# Designing a minibinder for a strand edge on an RNA-binding protein

The surface covered by this binder consisted of an exposed beta strand, a neighboring helix and the hydrophobic side chains between them. It belonged to an HTH La-type RNA-binding domain-containing protein from Euteleostomi. All structures and binding effects described here were computed, not measured.

Target sequence: SMKYLLNKEPLSTENLRESLKKELEFYFSRENLSKDLYLMSQMDSDQFVPIWTIASMEGIKVLTTDMDLILDVLRSSPMVQVDEKGEKVRPNHKRCIIILREVPETTPVEEVESLFKNENCPKVISVEFAHNNNWYITFQSDTDAQQVNTFKL

Starting minibinder: SPRIFGVSYLDDDGNSISIDLTQTPDGRLEVSISMNLPGASEEYIRQILQMIKRALILVFRAKGYEEWAKRLEEEADSFEDLERVLREFARQ

Predicted complex (target, then binder):
């Protein structure tokens, strides 16, 4: 029983990697970045954050202290970009936009959002109405890991 | 020229598709389709077109063309189907 628990680490390596990926991608999600003042304060002018800083965050530290694993997971995620030297990471800025022209402001925002809530579309980041009856729907790019995992194969 | 409505897709790789329905000076409707898809794979283009299709369905519903929105939803499984439905609408 105790020996079984101590030998569980090799079977959970893939689960650890997946948990680490989810946690890292959460930190760099647009929703989290809009609320996480500390992480935003650590970004330089090109939006890069030192990977050491990420590794020190509570949610990452409880999963692993292995910097090589953290770096490898970050490099495998389409939601972030690691610099050439492997020292800094930033959110992926790739986006796509749908523009609706001549659609009235009275159109419910929830109706706009609901048409793209399915596994075949990239995730909607924002929906904005502008003057001229134009609507701007911003998505994460179709290189989004969630979209690629859903549609490929 | 007065624009009736339209939909555009743009991304950071420079891919774009624009579809506009405009009234010509003689009062007829014209469908204009413009595409710039540098190096995009067939699968990626299909994904863009599905987003365009859903956007057009929304636009048609918002402008009160429910029967045409339903036709787009049910009939437009390819770019050729999408274009055909739009041009039929323009002839009405």
């Amino acid at each position: 029983s105790m020996k079984y628990l101590l030998n569980k680490e090799p079977l959970s390596t893939e689960n650890l990697r997946e948990s680490l990926k989810k946690e890292l991608e959460f930190y760099f999600s647009r929703e989290n970045l809009s609320k996480d003042l500390y992480l935003m304060s650590q970004m330089d002018s090109d939006q890069f954050v030192p990977i050491w800083t990420i590794a020190s965050m509570e949610g990452i530290k409880v999963l692993t202290t292995d910097m090589d694993l953290i770096l490898d997971v970050l490099r495998s995620s389409p939601m972030v970009q690691v610099d050439e030297k492997g020292e800094k990471v930033r959110p992926n800025h790739k986006r796509c936009i749908i523009i609706l022209r001549e659609v009235p402001e009275t159109t419910p925002v929830e109706e706009v959002e609901s048409l793209f809530k399915n596994e075949n579309c990239p995730k909607v980041i924002s929906v904005e109405f502008a003057h001229n009856n134009n609507w701007y729907i911003t998505f994460q790019s179709d290189t989004d890991a969630q979209q690629v995992n859903t549609f490929k194969l | 020229s007065p624009r009736i409505f339209g939909v555009s897709y743009l991304d950071d790789d420079g891919n774009s598709i624009s579809i506009d329905l405009t009234q010509t000076p003689d009062g007829r409707l014209e469908v204009s389709i413009s595409m710039n898809l540098p190096g995009a794979s067939e699968e990626y283009i299909r994904q863009i077109l599905q987003m365009i299709k859903r956007a057009l369905i929304l636009v048609f519903r918002a402008k009160g063309y429910e029967e045409w929105a339903k036709r787009l939803e049910e009939e437009a499984d390819s770019f050729e189907d999408l274009e055909r439905v739009l041009r039929e609408f323009a002839r009405q």

The binder had 92 residues, so every residue numbered 93 or higher below is the target's. The binder's first strand and the following loop formed backbone hydrogen bonds with target Arg95, Ile97, Ile99 and Arg101. Its first helix lay across Ile98, Leu100, Leu115 and Phe116. Each step mutated the incumbent, the best design so far, and was compared with it.

## Step 1: Aspartate 20 to isoleucine, arginine 54 to methionine, alanine 55 to methionine

Predicted binding was greatly reduced. The binder lost Asp20's salt bridge to target Arg101 and Arg54's hydrogen bond to the Leu115 backbone. Met55 pressed against Ile98, Leu100 and Phe116, which alanine had only grazed, but the pose shifted, perhaps from crowding.

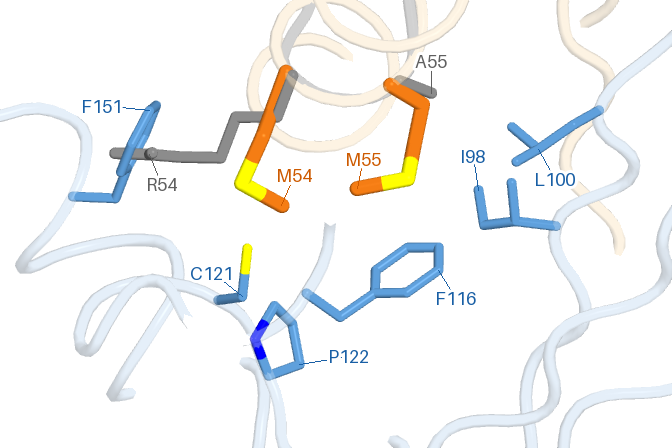
Arginine 54 and alanine 55 to methionine near target Ile98, Phe116 and Cys121, with old side chains gray, new ones orange and target residues blue. These views use one predicted model apiece and draw its polar contacts as dashes; the discussion ignores those that don't recur across predictions.

## Step 2: Aspartate 13 to threonine, glutamate 43 to aspartate, alanine 55 to arginine

The calculation strongly disfavored this variant and could not place it reliably. Threonine removed the charge that had paired with target Lys94, while arginine brought a large, charged group to a position facing hydrophobic residues. Either could have contributed.

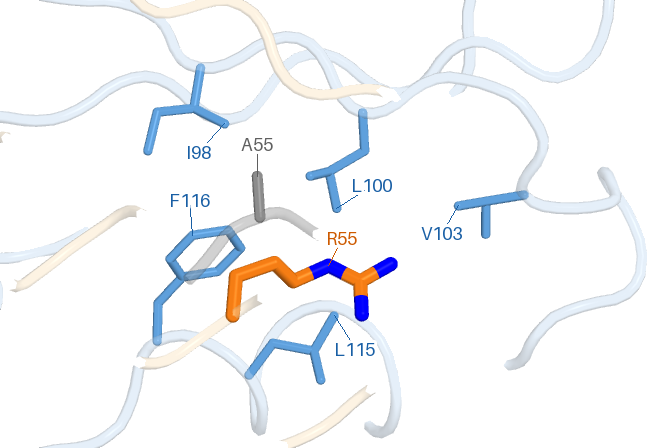
Alanine 55 to arginine, with target Ile98, Leu100 and Phe116.

## Step 3: Leucine 10 to isoleucine, aspartate 13 to tyrosine, isoleucine 52 to leucine

Predicted binding was essentially unchanged, so the incumbent stayed. Binder Tyr13 gave up the Lys94 salt bridge but reached target Thr143 and Gln146, possibly an even trade. Ile10 kept the backbone bond to Ile97, and Leu52 made no lasting contact.

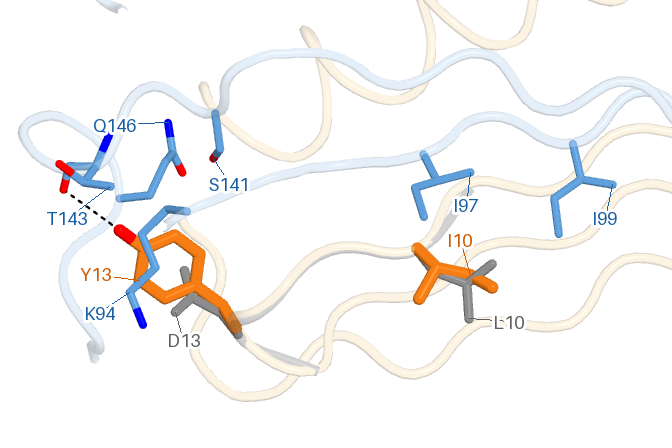
Aspartate 13 to tyrosine and leucine 10 to isoleucine, near target Lys94, Ile97 and Thr143.

## Step 4: Serine 8 to valine, arginine 54 to methionine, alanine 55 to leucine

This design was predicted to bind more weakly. Binder Val8 preserved the pairing with target Ile99 but lacked serine's hydroxyl for bonding to Arg101. In a shifted pose, Leu55 met Ile98 and Phe116, while Met54 lay against Leu153 instead of the target helix.

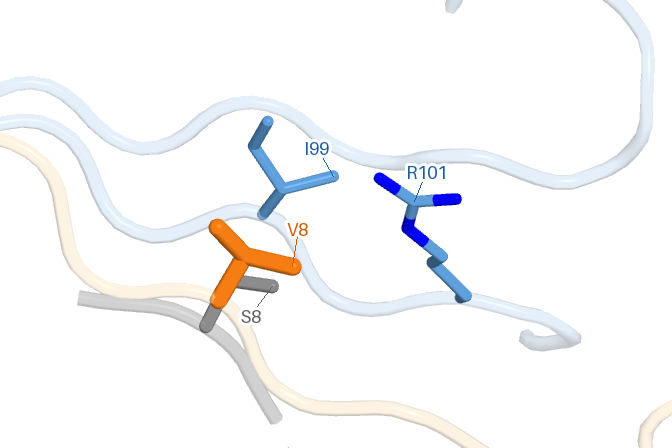
Serine 8 to valine, beside target Ile99 and Arg101.

## Step 5: Aspartate 20 to serine, methionine 51 to phenylalanine, isoleucine 52 to phenylalanine

The predicted effect was negative. Binder Phe51 retained methionine's partners, Ile98, Pro122 and Phe139, and added Cys121. However, Ser20 lost the Arg101 salt bridge, Phe52 found no steady partner, and Val59 left Leu100. Rigid rings may have fitted less well than the aliphatic originals.

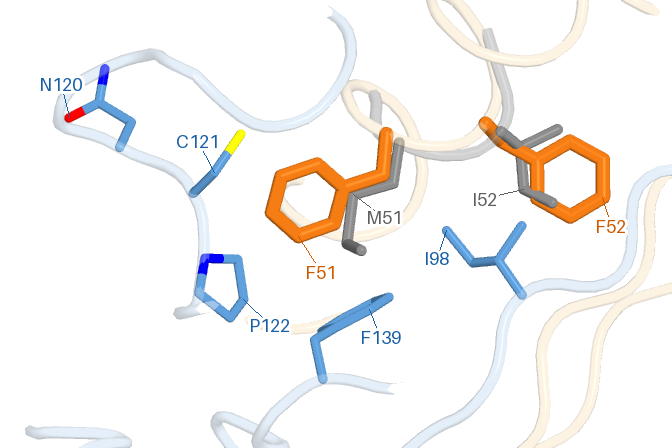
Methionine 51 and isoleucine 52 to phenylalanine, near target Ile98, Pro122 and Phe139.

## Step 6: Aspartate 20 to alanine, glutamate 43 to aspartate

The calculation had no clear preference. Binder Ala20 could not form the salt bridge to target Arg101, and position 43 stayed out of contact. The bridge therefore looked dispensable, although binder Arg3 also left Arg101, which may have eased repulsion.

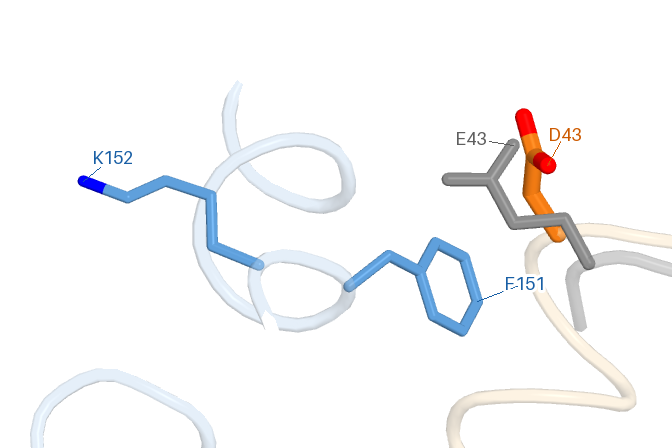
Glutamate 43 to aspartate, with target Phe151 and Lys152.

## Step 7: Tyrosine 9 to threonine, aspartate 11 to serine

Predicted binding fell sharply. Binder Tyr9 had spanned target Cys96 and Ile98, whereas threonine reached only Ile98. Ser11 still touched Cys96, but the pose moved. The ring may have helped seat the strand, though neither mutation was tested alone.

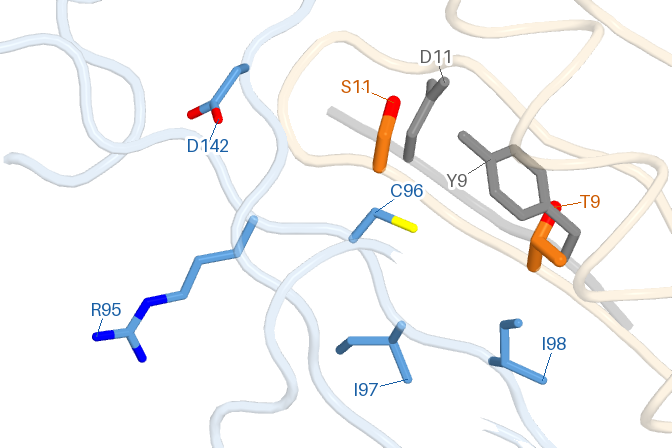
Tyrosine 9 to threonine and aspartate 11 to serine, beside target Cys96 and Ile98.

## Step 8: Aspartate 12 to valine, glutamate 43 to leucine, alanine 55 to valine

The predicted effect was strongly negative. Binder Val12 kept its backbone pairing with target Arg95 but lost aspartate's additional hydrogen bond. Leu43 reached Val148, and Val55 met Leu100, Leu115 and Phe116. The binder shifted and Val59 came away from Leu100 and Val103, again suggesting crowding at position 55.

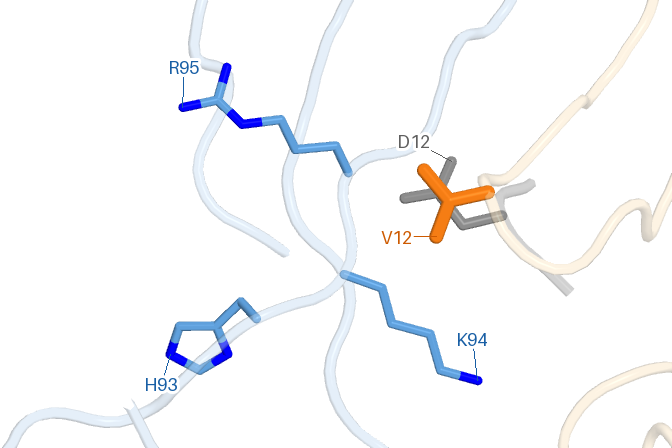
Aspartate 12 to valine, next to target His93, Lys94 and Arg95.

## Step 9: Leucine 10 to glycine, tyrosine 44 to glutamate

Predicted binding stayed about level. Even without a side chain, binder Gly10 held the hydrogen bond to target Ile97, suggesting that this position worked mainly through its backbone. Neither tyrosine nor glutamate at 44 engaged the target steadily.

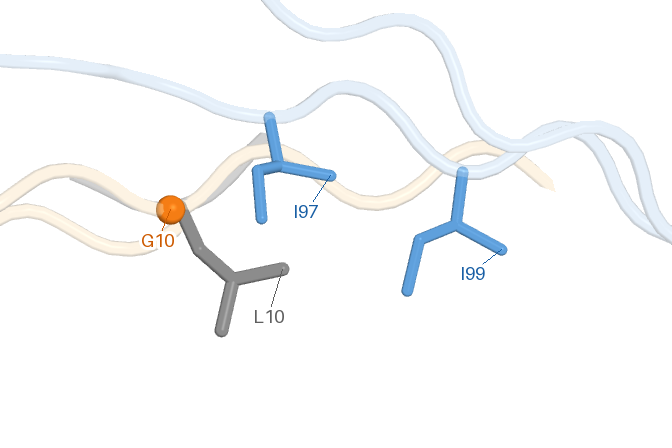
Leucine 10 to glycine, alongside target Ile97 and Ile99.

## Step 10: Glycine 6 to aspartate, leucine 10 to isoleucine, aspartate 11 to tyrosine

These mutations were heavily disfavored by the calculation, which yielded no dependable pose. Binder Gly6 had paired with target Arg101, and Asp11 had rested on Cys96. Since Ile10 had been tolerated earlier, the bigger side chains at 6 and 11 were likelier causes.

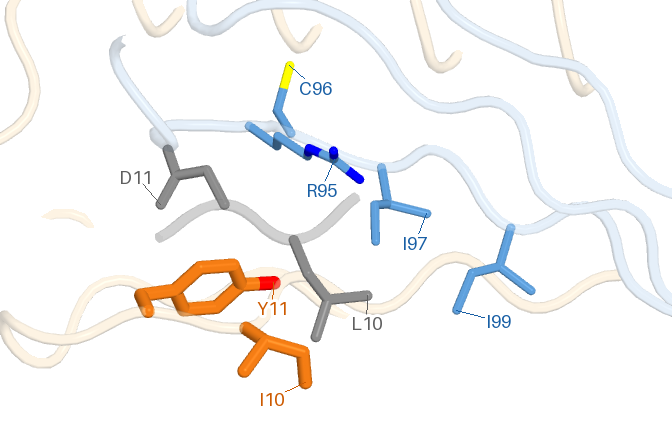
Aspartate 11 to tyrosine and leucine 10 to isoleucine, overlaid on the incumbent's pose near target Cys96 and Ile97.

## Step 11: Arginine 54 to methionine, alanine 55 to lysine

The variant was predicted to bind far more weakly, and its placement was uncertain. Methionine could not supply arginine's hydrogen bond to target Leu115. Lysine would have put a charge among Ile98, Leu100 and Phe116, where shedding its water was probably costly.

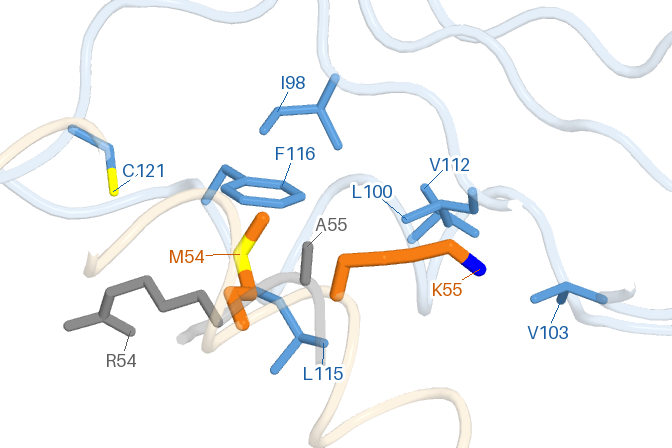
Arginine 54 to methionine and alanine 55 to lysine, overlaid on the incumbent's pose near target Leu100, Leu115 and Phe116.

## Step 12: Phenylalanine 5 to histidine, glycine 6 to tryptophan, valine 7 to aspartate

Predicted binding dropped steeply, with no trustworthy model of the complex. These binder residues had run along the target strand near Arg101. Tryptophan's bulk, or aspartate's charge beside Ile98 and Leu100, might have disrupted the pairing. The starting design remained the incumbent.

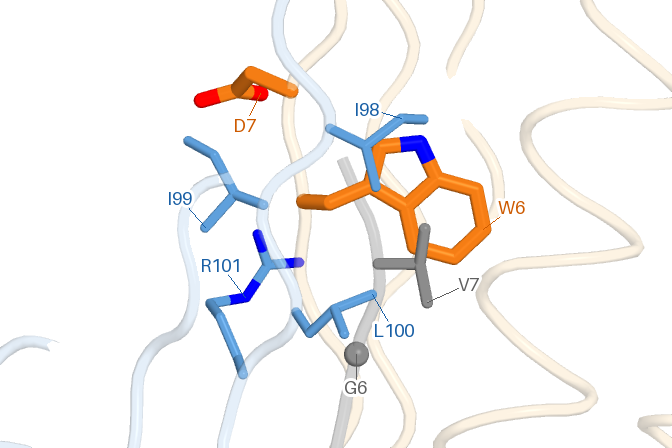
Valine 7 to aspartate and glycine 6 to tryptophan, overlaid on the incumbent's pose beside target Ile98 through Arg101.

## Step 13: Glycine 6 to alanine, tyrosine 44 to glutamate

Predicted binding improved, and both mutations were carried forward. Binder Ala6 kept the backbone bond to target Arg101 and added packing against it, plausibly because a methyl group was small enough to fit. Glu44 formed a salt bridge with Lys94, which it had not done in step 9, so neither mutation earned sole credit.

Elsewhere, binder Val7 settled onto Leu100 and Gln47 onto Pro122. Ser8 and Asp20 lost their polar links to Arg101, and Arg54 its hydrogen bond to Leu115.

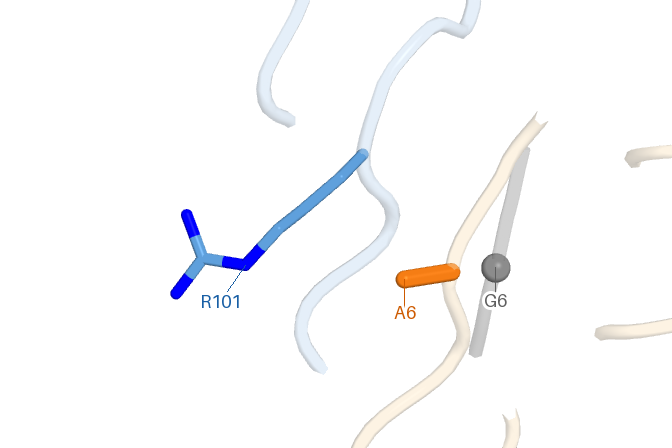
Glycine 6 to alanine, beside target Arg101.

## Step 14: Methionine 51 to lysine, arginine 54 to leucine, leucine 58 to isoleucine

Against the new incumbent, the predicted effect was negative. Binder Lys51 lost methionine's contact with target Ile98 and brought charge to a nonpolar patch, a likely penalty. Leu54 retained only Phe116, Ile58 exchanged Leu100 for Phe116, and Glu44's salt bridge disappeared.

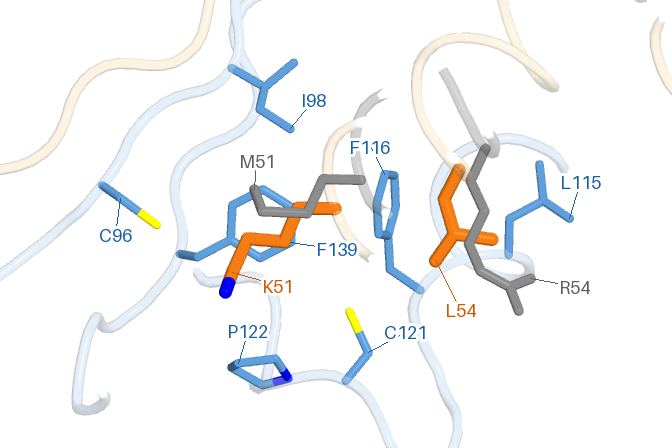
Methionine 51 to lysine and arginine 54 to leucine, with target Ile98, Phe116 and Phe139.

## Step 15: Serine 8 to glutamate, arginine 54 to glutamine, alanine 62 to valine

This variant was predicted to bind more tightly and became the incumbent. Binder Glu8 kept the backbone pairing with target Ile99 and extended to form a salt bridge with Arg101. Gln54 stayed on Leu115 and Phe116 while releasing Asn118, and Val62 rested against Pro104, which alanine had only brushed.

Together, the charge pairing and added nonpolar contact apparently outweighed Leu58's departure from Leu100 and Val59's from Val103.

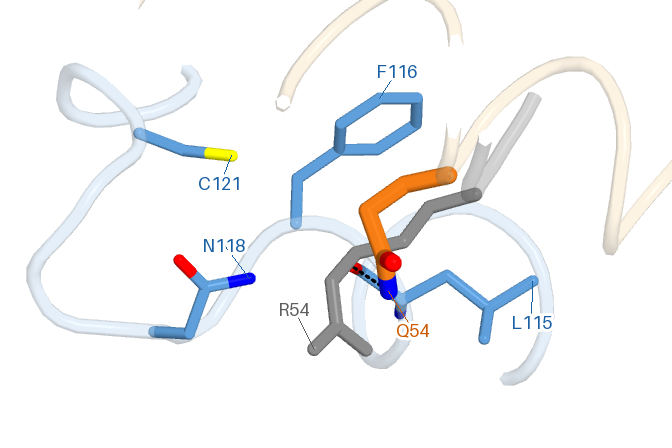
Arginine 54 to glutamine, near target Leu115, Phe116 and Asn118.

## Step 16: Glutamate 44 to lysine, arginine 46 to methionine

The predicted effect was roughly neutral, and the incumbent stood. Reversing the charge at binder position 44 replaced the Lys94 salt bridge with a hydrogen bond to target Ser141, suggesting that the bridge was replaceable. Position 46 remained out of contact.

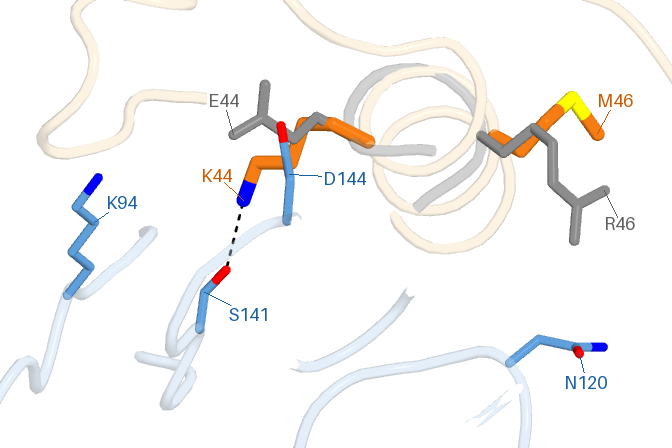
Glutamate 44 to lysine and arginine 46 to methionine, with target Lys94 and Ser141.

## Step 17: Glutamine 50 to glutamate, lysine 63 to histidine

The calculation neither favored nor disfavored this pair. Binder Glu50 stayed against target Asn120, touched Cys121 and hydrogen-bonded to Asn118. His63 preserved lysine's bond to the Glu102 backbone and added packing there. Why these gains brought no predicted benefit was unclear.

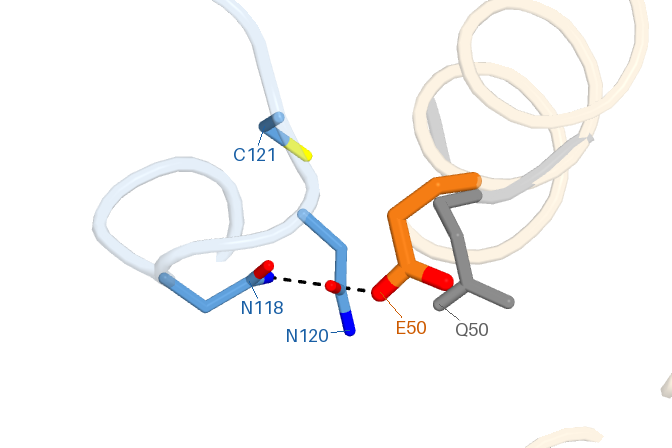
Glutamine 50 to glutamate, beside target Asn118, Asn120 and Cys121.

## Step 18: Glutamine 50 to glutamate, glutamate 67 to glutamine, glutamate 74 to asparagine

Predicted binding was about the same, so these mutations were dropped. Binder Glu50 again added target Cys121 to its Asn120 contact. Positions 67 and 74, on the binder's second helix, had no steady partners before or after.

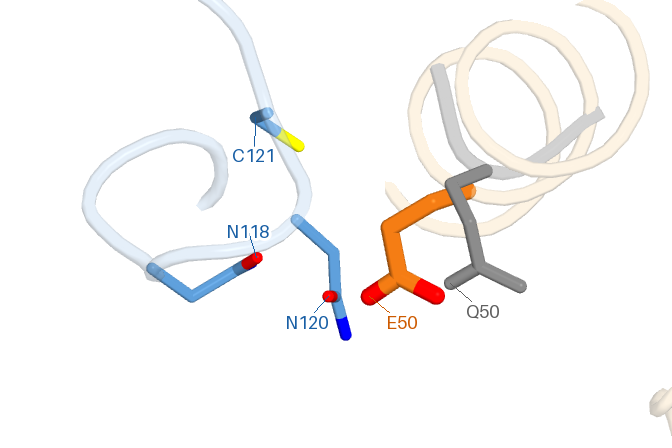
Glutamine 50 to glutamate, with target Asn118, Asn120 and Cys121.

## The final design

The best design overall came from step 15 and was predicted to bind more tightly than the start, with a confidently modelled interface. It carried glycine 6 to alanine, serine 8 to glutamate, tyrosine 44 to glutamate, arginine 54 to glutamine and alanine 62 to valine.

Final sequence: SPRIFAVEYLDDDGNSISIDLTQTPDGRLEVSISMNLPGASEEEIRQILQMIKQALILVFRVKGYEEWAKRLEEEADSFEDLERVLREFARQ

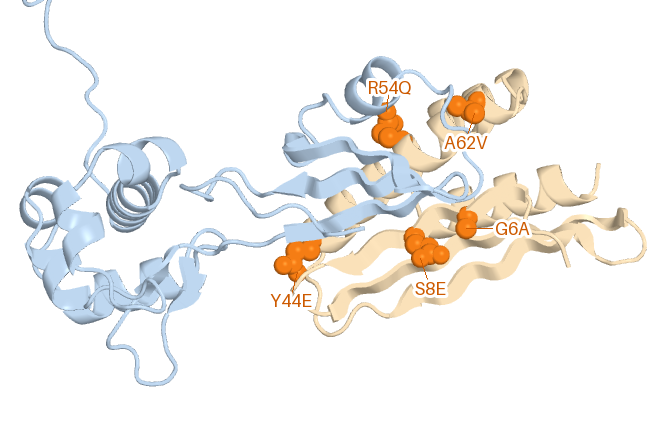
The final complex, with the target pale blue, the binder pale orange and side chains that differ from the start as orange spheres.

## What this target wants from a binder

The predictions favored backbone pairing with the target strand through binder positions 6, 8, 10 and 12. The best combination had a small alanine at 6 and glutamate at 8 against target Arg101, aromatic Tyr9 on Cys96, and Asp12 bonding to Arg95. Position 10 tolerated isoleucine or glycine, and the acidic partners of Lys94, at 13 and 44, appeared replaceable.

Along the binder helix, the predictions favored flexible, nonpolar Met51, leucine at 58 and valine at 62, with glutamine at 54 lying over target Leu115 and Phe116. Position 55 seemed to need a small residue, as every variant that enlarged its alanine was disfavored, though always alongside other mutations.

With the same caveat, the calculations argued against charge at 7, 51 or 55, aspartate or tryptophan at 6, and shrinking Tyr9. Added contacts seemed to help only when the strand pairing and the seating of the helix were preserved.